User: The target is cytochrome c oxidase assembly factor 5 from Spizellomycetales; the sequence shown may be one domain of it.
Target sequence: MPTCDHFYKALLTCLLKSPCVVEQRNTPRECLNPKYDENSVSPECRLAQRAYVECKTSIMNPRKRFRGPYGGRPPKEEDEEEI
Starting binder, a minibinder: PSKRIRAQARFFIRMVSSGELSPHQKEFLVNVFLQELRRYIRKTGDKDSKAKRVYEELRRKYDELDRALERGASEEELARILREIIRIVRRLLH

In silico complex, binder last:
Amino acid sequence: MPTCDHFYKALLTCLLKSPCVVEQRNTPRECLNPKYDENSVSPECRLAQRAYVECKTSIMNPRKRFRGPYGGRPPKEEDEEEI
Amino acid sequence: PSKRIRAQARFFIRMVSSGELSPHQKEFLVNVFLQELRRYIRKTGDKDSKAKRVYEELRRKYDELDRALERGASEEELARILREIIRIVRRLLH
């Protein structure tokens, strides 16, 4: 089972350099809130955040590898009509 | 491609190239990036044809990586697939 520590470290490092922390003086935890836009938290940090969240979710749910609504195959509920 | 997706592509390449992630963790990151790239493509109404082509190529390489991991492929084969994945993603930066 892969660890999530590498994703967490990348996320924390990116947040500590972000305007949300450096200029706006928020904690890294507060900056996880999606209300902070791209001027506050960079797109890199948001990818790292998603990777970390998905990793933690995967560990807690040991089912087959997650494909998600947007993964490598088309999600059914958002892109296709299903009855 | 947008500044947002290019920034995420640079981060992806850095993480995959770092040697800090296992092959399984790298596969996981490919899946996450595919989700972000697909979201971008839908948001732009498929107007970014480069992003669309990269997405399709990357999706096929993801499947190749997944199958290789499942059958316990050698470190050499996994490294080859991952180098190809990096090359595909790097196209978003040009």
Every structure and every effect on binding discussed here is a reasonable guess from a structure prediction model, not a measurement.

User: Step 1 takes the starting design as the running best. Does Q8Y+Q25L make the binder–target association less stable?

Reply: Q8, in the binder's helix 1, uses its side chain to hydrogen-bond the backbone of the target's P43, and it also rests against P43 and L47. Q25, in helix 2, hydrogen-bonds the backbone of the target's T3. Yes, the association is predicted to become much less stable. The model no longer settles on a clear placement, so no new contacts can be read. A likely reason is that neither tyrosine nor leucine replaces the glutamine amide that made each bond, though the pair can't be separated. The starting design stays the running best.

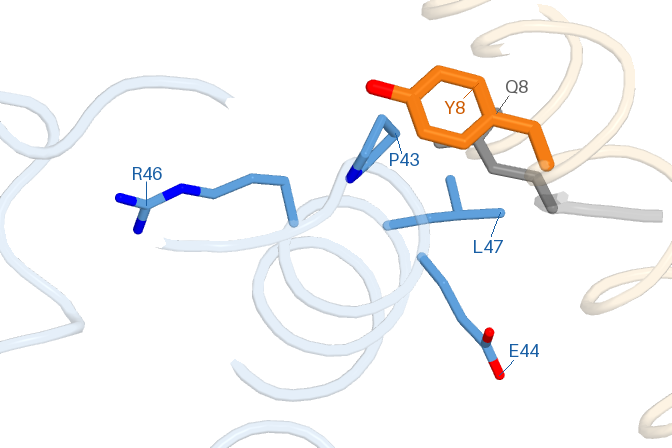
Close-up of Q8Y, with the old side chain in gray, the new one in orange and the target's P43, E44, R46 and L47 in blue. Here and below, any dashes link polar atoms that lie close in one sampled model; the text goes by what most predictions agree on, which may be fewer bonds.

User: Step 2 is E27K+E36D. How does this mutation affect the binder compared with the running best?

Reply: Both residues sit in helix 2 and both are acidic. E27 forms a salt bridge with the target's R65; E36 lies against the target's R50 and forms a salt bridge with it. The new binder probably underperforms the running best, which is kept. D36 holds on to both of its contacts with R50, while K27 has no lasting contact with the target. The likely trouble is charge: K27 gives up an attraction to R65 and brings a positive group towards a positive one.

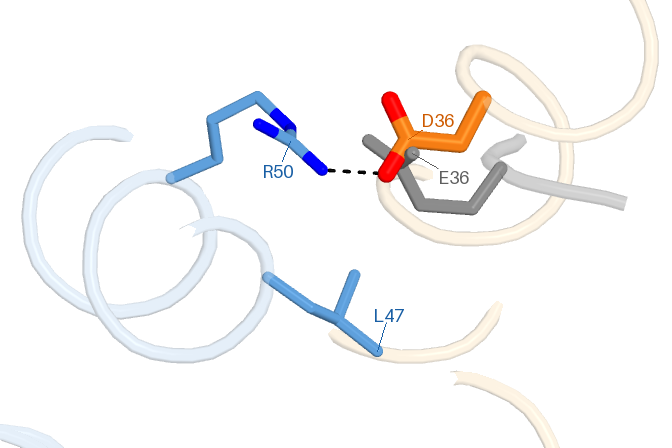
Close-up of E36D, with the target's L47 and R50.

User: Step 3 is V32P+L34I. After this mutation, is the binding to the target going down?

Reply: V32, in helix 2, leans on the target's R50, A51 and E54. L34, in the same helix, has no steady contact with the target. No, binding is predicted to stay about level, and the running best is unchanged. P32 keeps only R50, and I34 still touches nothing on the target. Elsewhere, the binder's Q25 gains F7, F28 gains S58 and N31 gains a hydrogen bond to E54, while M15 loses A10. Those gains may offset the losses. Proline usually disturbs a helix, so the level result is surprising, and the contacts don't fully explain it.

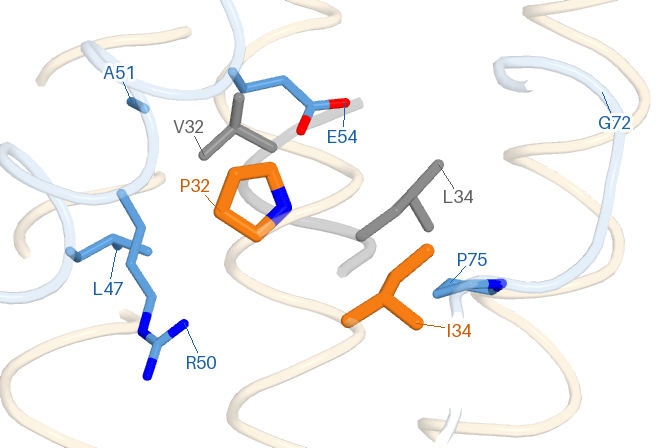
Close-up of V32P and L34I, with the target's L47, R50, A51, E54, G72 and P75.

User: Step 4 is R4E+R42K. Is this a worse binder than the running best?

Reply: R4, in helix 1, forms a salt bridge with the target's E38 and rests against P43. R42, in helix 2, forms a salt bridge with the target's D79. Yes, it is predicted to bind worse, so the starting design is still the running best. E4 stays against P43 but now sits near E38 with the same negative charge, and K42 loses D79 despite still being positive. The whole pose shifts too. Repulsion between E4 and E38 is a plausible cause, but the two changes came together.

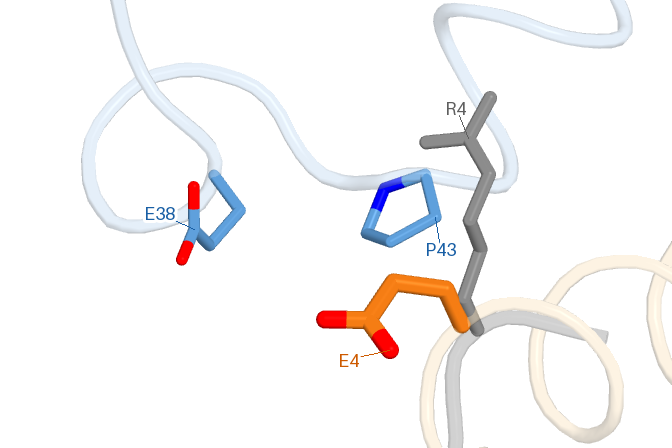
Close-up of R4E, with the target's E38 and P43.

User: Step 5 is Q35R+E36V. Does this mutation make the association less stable?

Reply: These are neighbours in helix 2. Q35 lies against the target's Y70, and E36 both packs against R50 and pairs with its charge. No, the association is predicted to become more stable, so R35 and V36 are carried forward in a new running best. R35 gains a salt bridge with the target's E54, although it also sits near the like-charged R50. V36 gives up the salt bridge but still rests against R50. The new pairing with E54 may be what helps, but the pose shifts as well, and the two changes can't be credited separately.

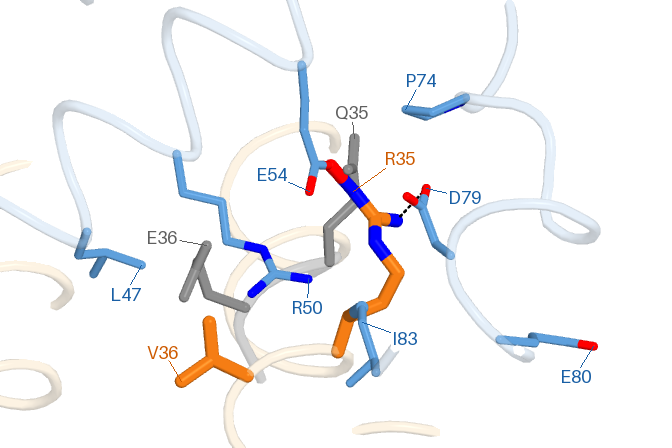
Close-up of Q35R and E36V, with the target's L47, R50, E54, P74, D79, E80 and I83.

User: Step 6 is F12Y alone. How does it affect the binder compared with the running best?

Reply: F12, in helix 1, only grazes the target's L47. The new binder probably underperforms by a wide margin, and the running best stays. Y12 has no steady contact with the target, while the binder's R39 picks up packing against E82. Losing so faint a touch hardly accounts for such a large drop. Perhaps the added hydroxyl, which is polar, suits this greasy spot poorly, but the contacts don't show it.

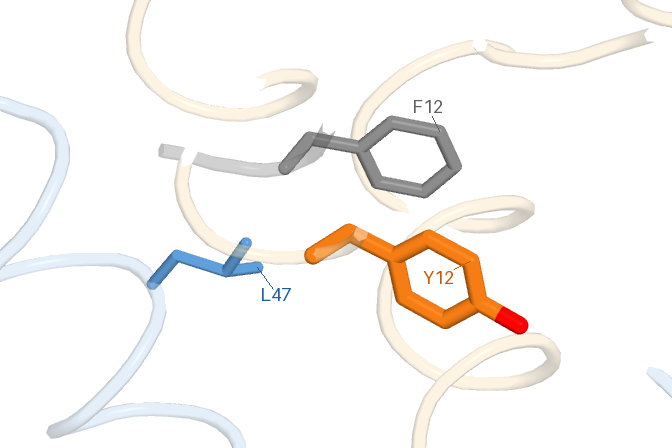
Close-up of F12Y, with the target's L47.

User: Step 7 is E20Q+D66S. Does binding to the target go down after this mutation?

Reply: E20 sits in the loop between helices 1 and 2, where its backbone hydrogen-bonds the target's H6. D66, in helix 3, has no steady target contact in the running best. No, binding is expected to stay level, and the running best is kept. Q20 makes the same backbone bond, and S66 still touches nothing on the target. That fits: a bond made by the backbone can survive a change of side chain.

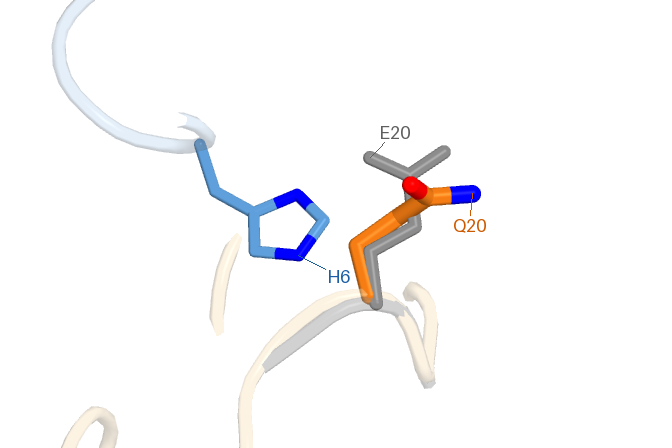
Close-up of E20Q, with the old binder laid onto the new pose and the target's H6 shown.

User: Step 8 is R4V+R35V. Is this a worse binder than the running best?

Reply: R4 pairs with the target's E38 and leans on P43. R35, carried since step 5, pairs with the target's E54 while sitting near R50. Yes, it is predicted to bind much worse, so both arginines stay. V4 still rests against P43, and V35 finds F66 and P69, but both salt bridges are gone and the pose shifts. The likely reason is that valine has no charge to offer acidic E38 and E54, though the step doesn't show which loss matters more.

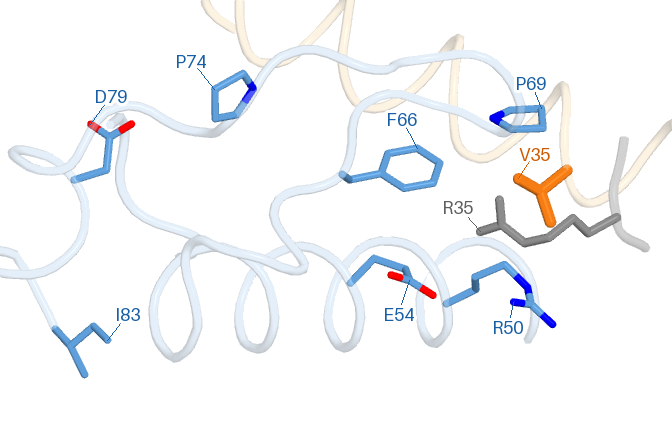
Close-up of R35V, with the target's R50, E54, F66, P69, P74, D79 and I83.

User: Step 9 is H24A+N31F. Does it make the association less stable?

Reply: Both sit in helix 2 and touch the target only lightly, H24 at P69 and N31 at R73. Yes, the association is predicted to become much less stable, and the running best is unchanged. A24 loses its light touch, while F31 gains packing against the target's G68 and P69, and the binder's V32 gains E54. On contacts alone this looks like a gain, so they don't explain the drop. Phenylalanine's extra bulk may cost fit, but that is a guess.

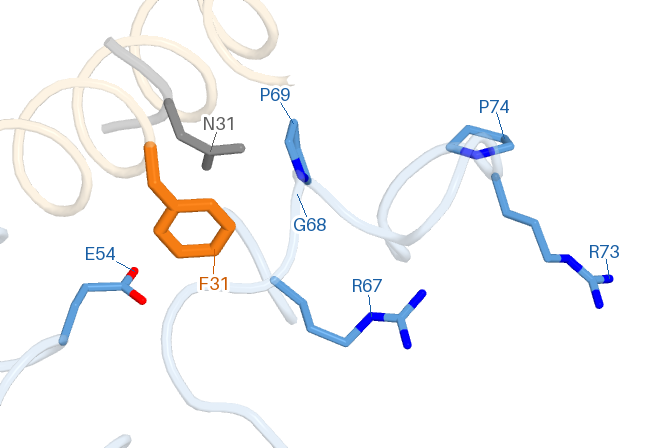
Close-up of N31F, with the target's E54, R67, G68, P69, R73 and P74.

User: Step 10 is E27T+D63E. How does this mutation affect the binder compared with the running best?

Reply: E27, in helix 2, no longer has a steady target contact since the pose moved in step 5, and D63, in helix 3, has none either. The new binder probably matches the running best, which is kept. T27 and E63 don't reach the target in any lasting way. With nothing at the interface to lose, a level result is unsurprising.

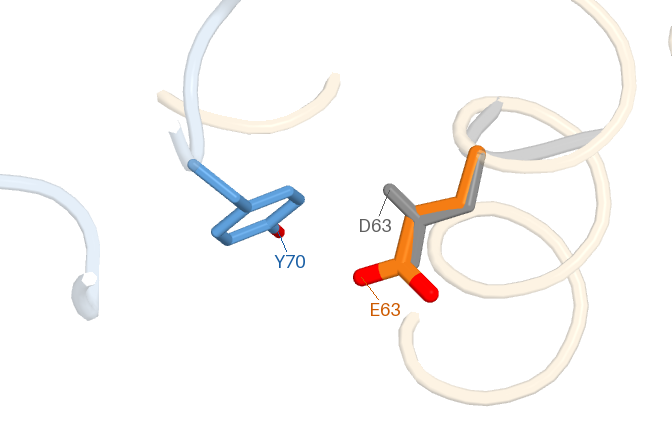
Close-up of D63E, with the old binder laid onto the new pose and the target's Y70 shown.

User: Step 11 is A7F+R35Y. After this mutation, does binding go down?

Reply: A7, in helix 1, is a small residue resting against the target's P43. R35 pairs with E54 and sits near R50. Yes, binding is predicted to go down a lot, and the running best stays. The model gives no trustworthy placement, so the new contacts are unknown. Tyrosine lacks the positive charge that met E54, which may be part of it, but A7F also adds much bulk and the two can't be told apart.

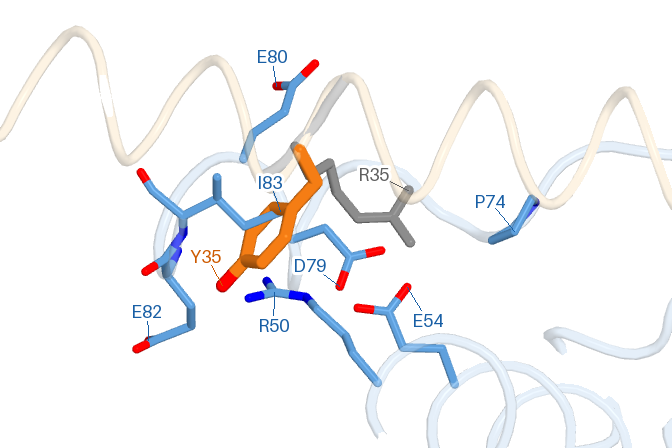
Close-up of R35Y, with the variant laid onto the earlier design's pose and the target's R50, E54, P74, D79, E80, E82 and I83.

User: Step 12 is F11L+F28M. Is this a worse binder than the running best?

Reply: F11, in helix 1, lies against the target's E44, L47 and A48. F28, in helix 2, is surrounded by the target's F7, A51, E54, C55, F66 and Y70. No, it is predicted to bind better, so L11 and M28 join R35 and V36 in the new running best. L11 keeps all three of its neighbours, and M28 keeps all but Y70. The binder's M15 and Q25 gain F7 and E20 gains H6, while L29 loses F7 and V32 loses A51. Both new side chains are still greasy but not aromatic, which may ease the fit; the credit is shared.

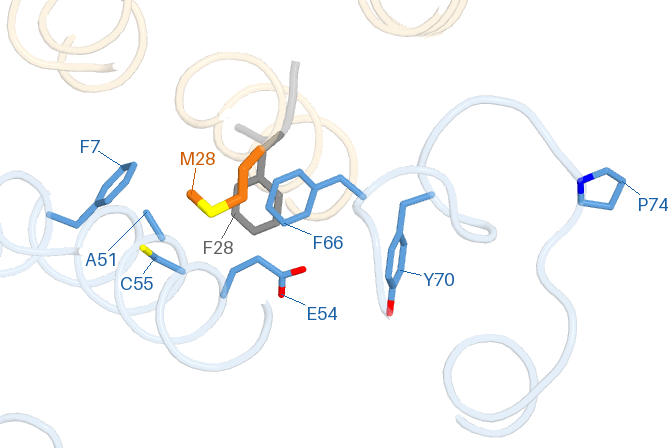
Close-up of F28M, with the target's F7, A51, E54, C55, F66, Y70 and P74.

User: Step 13 is F33L alone. Does it make the association less stable?

Reply: F33, in helix 2, packs against the target's L47. Yes, the association is predicted to become less stable, and F33 stays in the running best. L33 has no steady contact with the target. Leucine is greasy too, but smaller than phenylalanine, so it probably fills the space beside L47 less well.

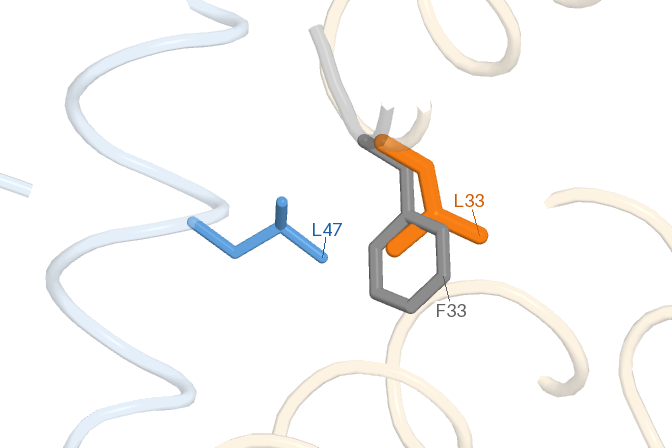
Close-up of F33L, with the target's L47.

User: Step 14 is L11F+R59E. How does this mutation affect the binder compared with the running best?

Reply: L11 rests against the target's E44, L47 and A48, and R59, in helix 3, has no steady target contact. The new binder probably matches the running best, so L11 and R59 are kept. F11 holds the same three neighbours and adds A10, while E59 reaches P69. Against that, the binder's F33 loses L47 and D66 loses a salt bridge with the target's R67. Gains and losses may simply cancel.

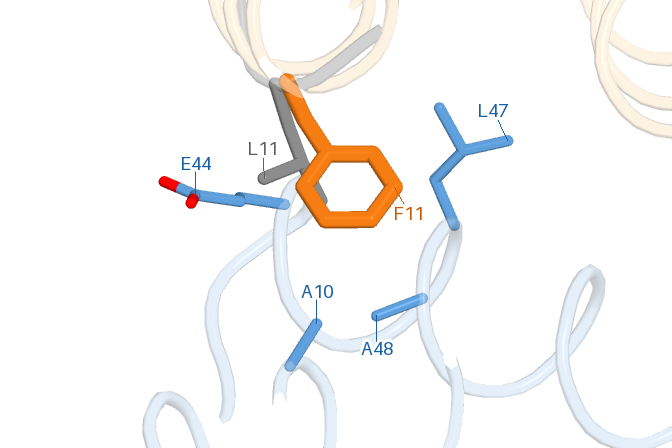
Close-up of L11F, with the target's A10, E44, L47 and A48.

User: Step 15 is L29E+L34R. Does binding to the target go down after this mutation?

Reply: L29, in helix 2, lightly touches the target's F7 and A51, and L34 has no steady target contact. Yes, binding is predicted to go down sharply, and the running best is unchanged. The model finds no dependable placement, so no new contacts can be described. Putting a charge beside greasy F7 and A51 is a likely part of the problem, but L34R can't be ruled out.

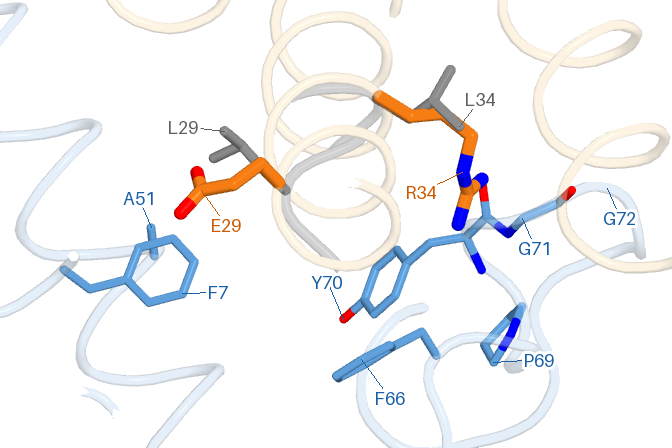
Close-up of L29E and L34R, with the variant laid onto the earlier design's pose and the target's F7, A51, F66, P69, Y70, G71 and G72.

User: Step 16 is M28W alone. Is this a worse binder than the running best?

Reply: M28 sits among the target's F7, A51, E54, C55 and F66. Yes, it is predicted to bind much worse, so M28 stays. The model can't place the complex with confidence, and W28's contacts are unknown. Size is the likely issue: phenylalanine, also aromatic, was workable here earlier, but tryptophan is larger still.

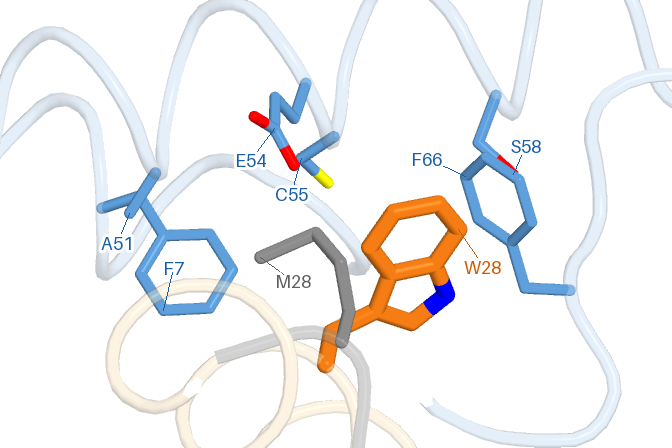
Close-up of M28W, with the target's F7, A51, E54, C55, S58 and F66.

User: Step 17 is F33V+R42Y. Does it make the association less stable?

Reply: F33 packs against the target's L47, and R42 lightly touches the target's E80. Yes, the association is predicted to become much less stable, and the running best holds. Neither V33 nor Y42 keeps a steady target contact, though the binder's L29 gains F7. Valine is even smaller than the leucine of step 13, so the lost packing on L47 probably contributes; how much R42Y adds is unclear.

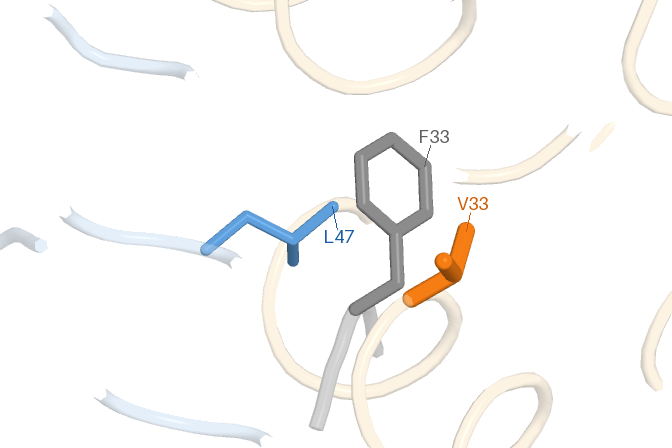
Close-up of F33V, with the target's L47.

User: Step 18 is L11I+R59H. How does this mutation affect the binder compared with the running best?

Reply: L11 lies against the target's E44, L47 and A48, and R59 has no steady target contact. The new binder probably underperforms by a wide margin, so L11 and R59 remain. I11 keeps E44 and L47 but loses A48, H59 gains P69, and the binder's M15 loses A10. Isoleucine is as greasy as leucine but differently shaped, which may disturb the fit. Still, these small losses don't fully explain so large a drop, and R59H may share the blame.

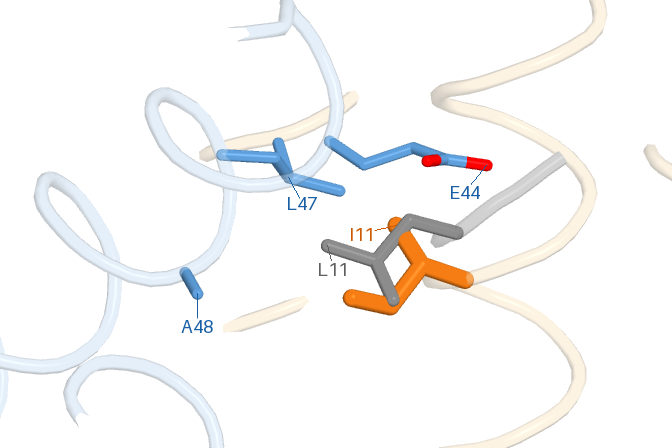
Close-up of L11I, with the target's E44, L47 and A48.

User: Step 19 is E20H alone. After this mutation, is binding going down?

Reply: E20, in the loop, hydrogen-bonds the target's H6 through its backbone and also rests against it. No, binding is predicted to go up instead, and H20 enters the running best. H20 still packs against H6, but the backbone bond is gone. The pose shifts: the binder's N31 loses F66, and D66 and E70 lose salt bridges with the target's R67. The listed contacts therefore don't explain the gain. Perhaps a histidine ring simply suits H6 better than a charged glutamate does.

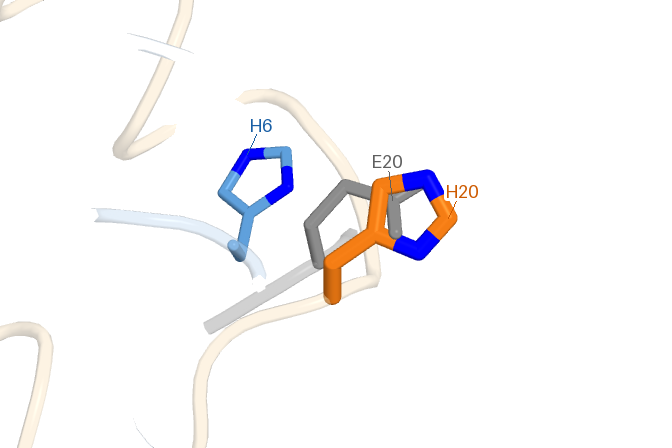
Close-up of E20H, with the target's H6.

User: Which design is best overall, and how does it compare with the start?

Reply: It is the running best after step 19, carrying F11L, E20H, F28M, Q35R and E36V. It is predicted to bind far better than the starting design, and the model places it with confidence.
Final sequence: PSKRIRAQARLFIRMVSSGHLSPHQKEMLVNVFLRVLRRYIRKTGDKDSKAKRVYEELRRKYDELDRALERGASEEELARILREIIRIVRRLLH

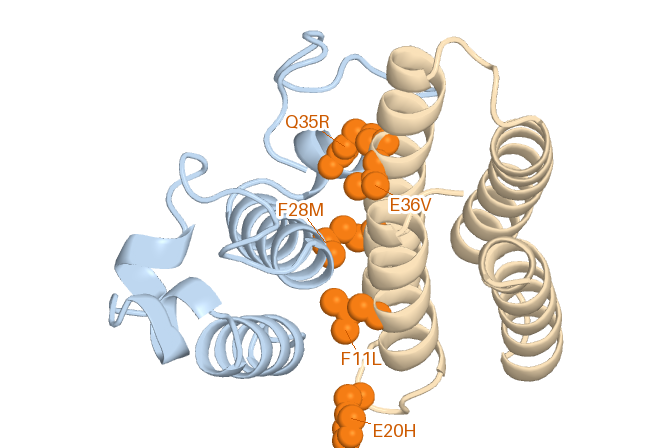
The whole final complex, with the target in pale blue, the binder in pale orange and the side chains that differ from the start as orange spheres.

User: What does this target want from a binder?

Reply: The predictions favor a greasy centre with well-placed polar and charged groups around it, carried mostly by the binder's helices 1 and 2.

At the centre, position 28 needs a greasy side chain of moderate size to sit among the target's F7, A51, C55 and F66. Methionine is in the best design, phenylalanine was workable, and tryptophan alone cost a great deal. Position 33 favors phenylalanine against L47, since leucine alone weakened the prediction. Position 11 accepts leucine or phenylalanine beside L47 and A48; isoleucine did badly, but only alongside R59H. F12 is best left alone, even though it hardly meets the target.

Around that centre, arginine at 4 suits the target's E38, and arginine at 35 suits E54. Every replacement tried for either arginine came with a drop, always in a pair. Valine at 36 is favored alongside R35, and in the final design it rests against I83. Glutamines at 8 and 25 hydrogen-bond the backbone of P43 and T3, and are worth keeping, though they were only tested together. In the loop, histidine at 20 is favored next to H6.

What to avoid is extra bulk at 28, smaller side chains at 33, and negative charge facing E38. Charges at 29 and 34 together, and phenylalanine at 31 with alanine at 24, also did badly. Helix 3 looks more forgiving: changes at 63 and 66 left the prediction level. Finally, more contacts did not always mean a better prediction, so a contact list is a guide, not a verdict.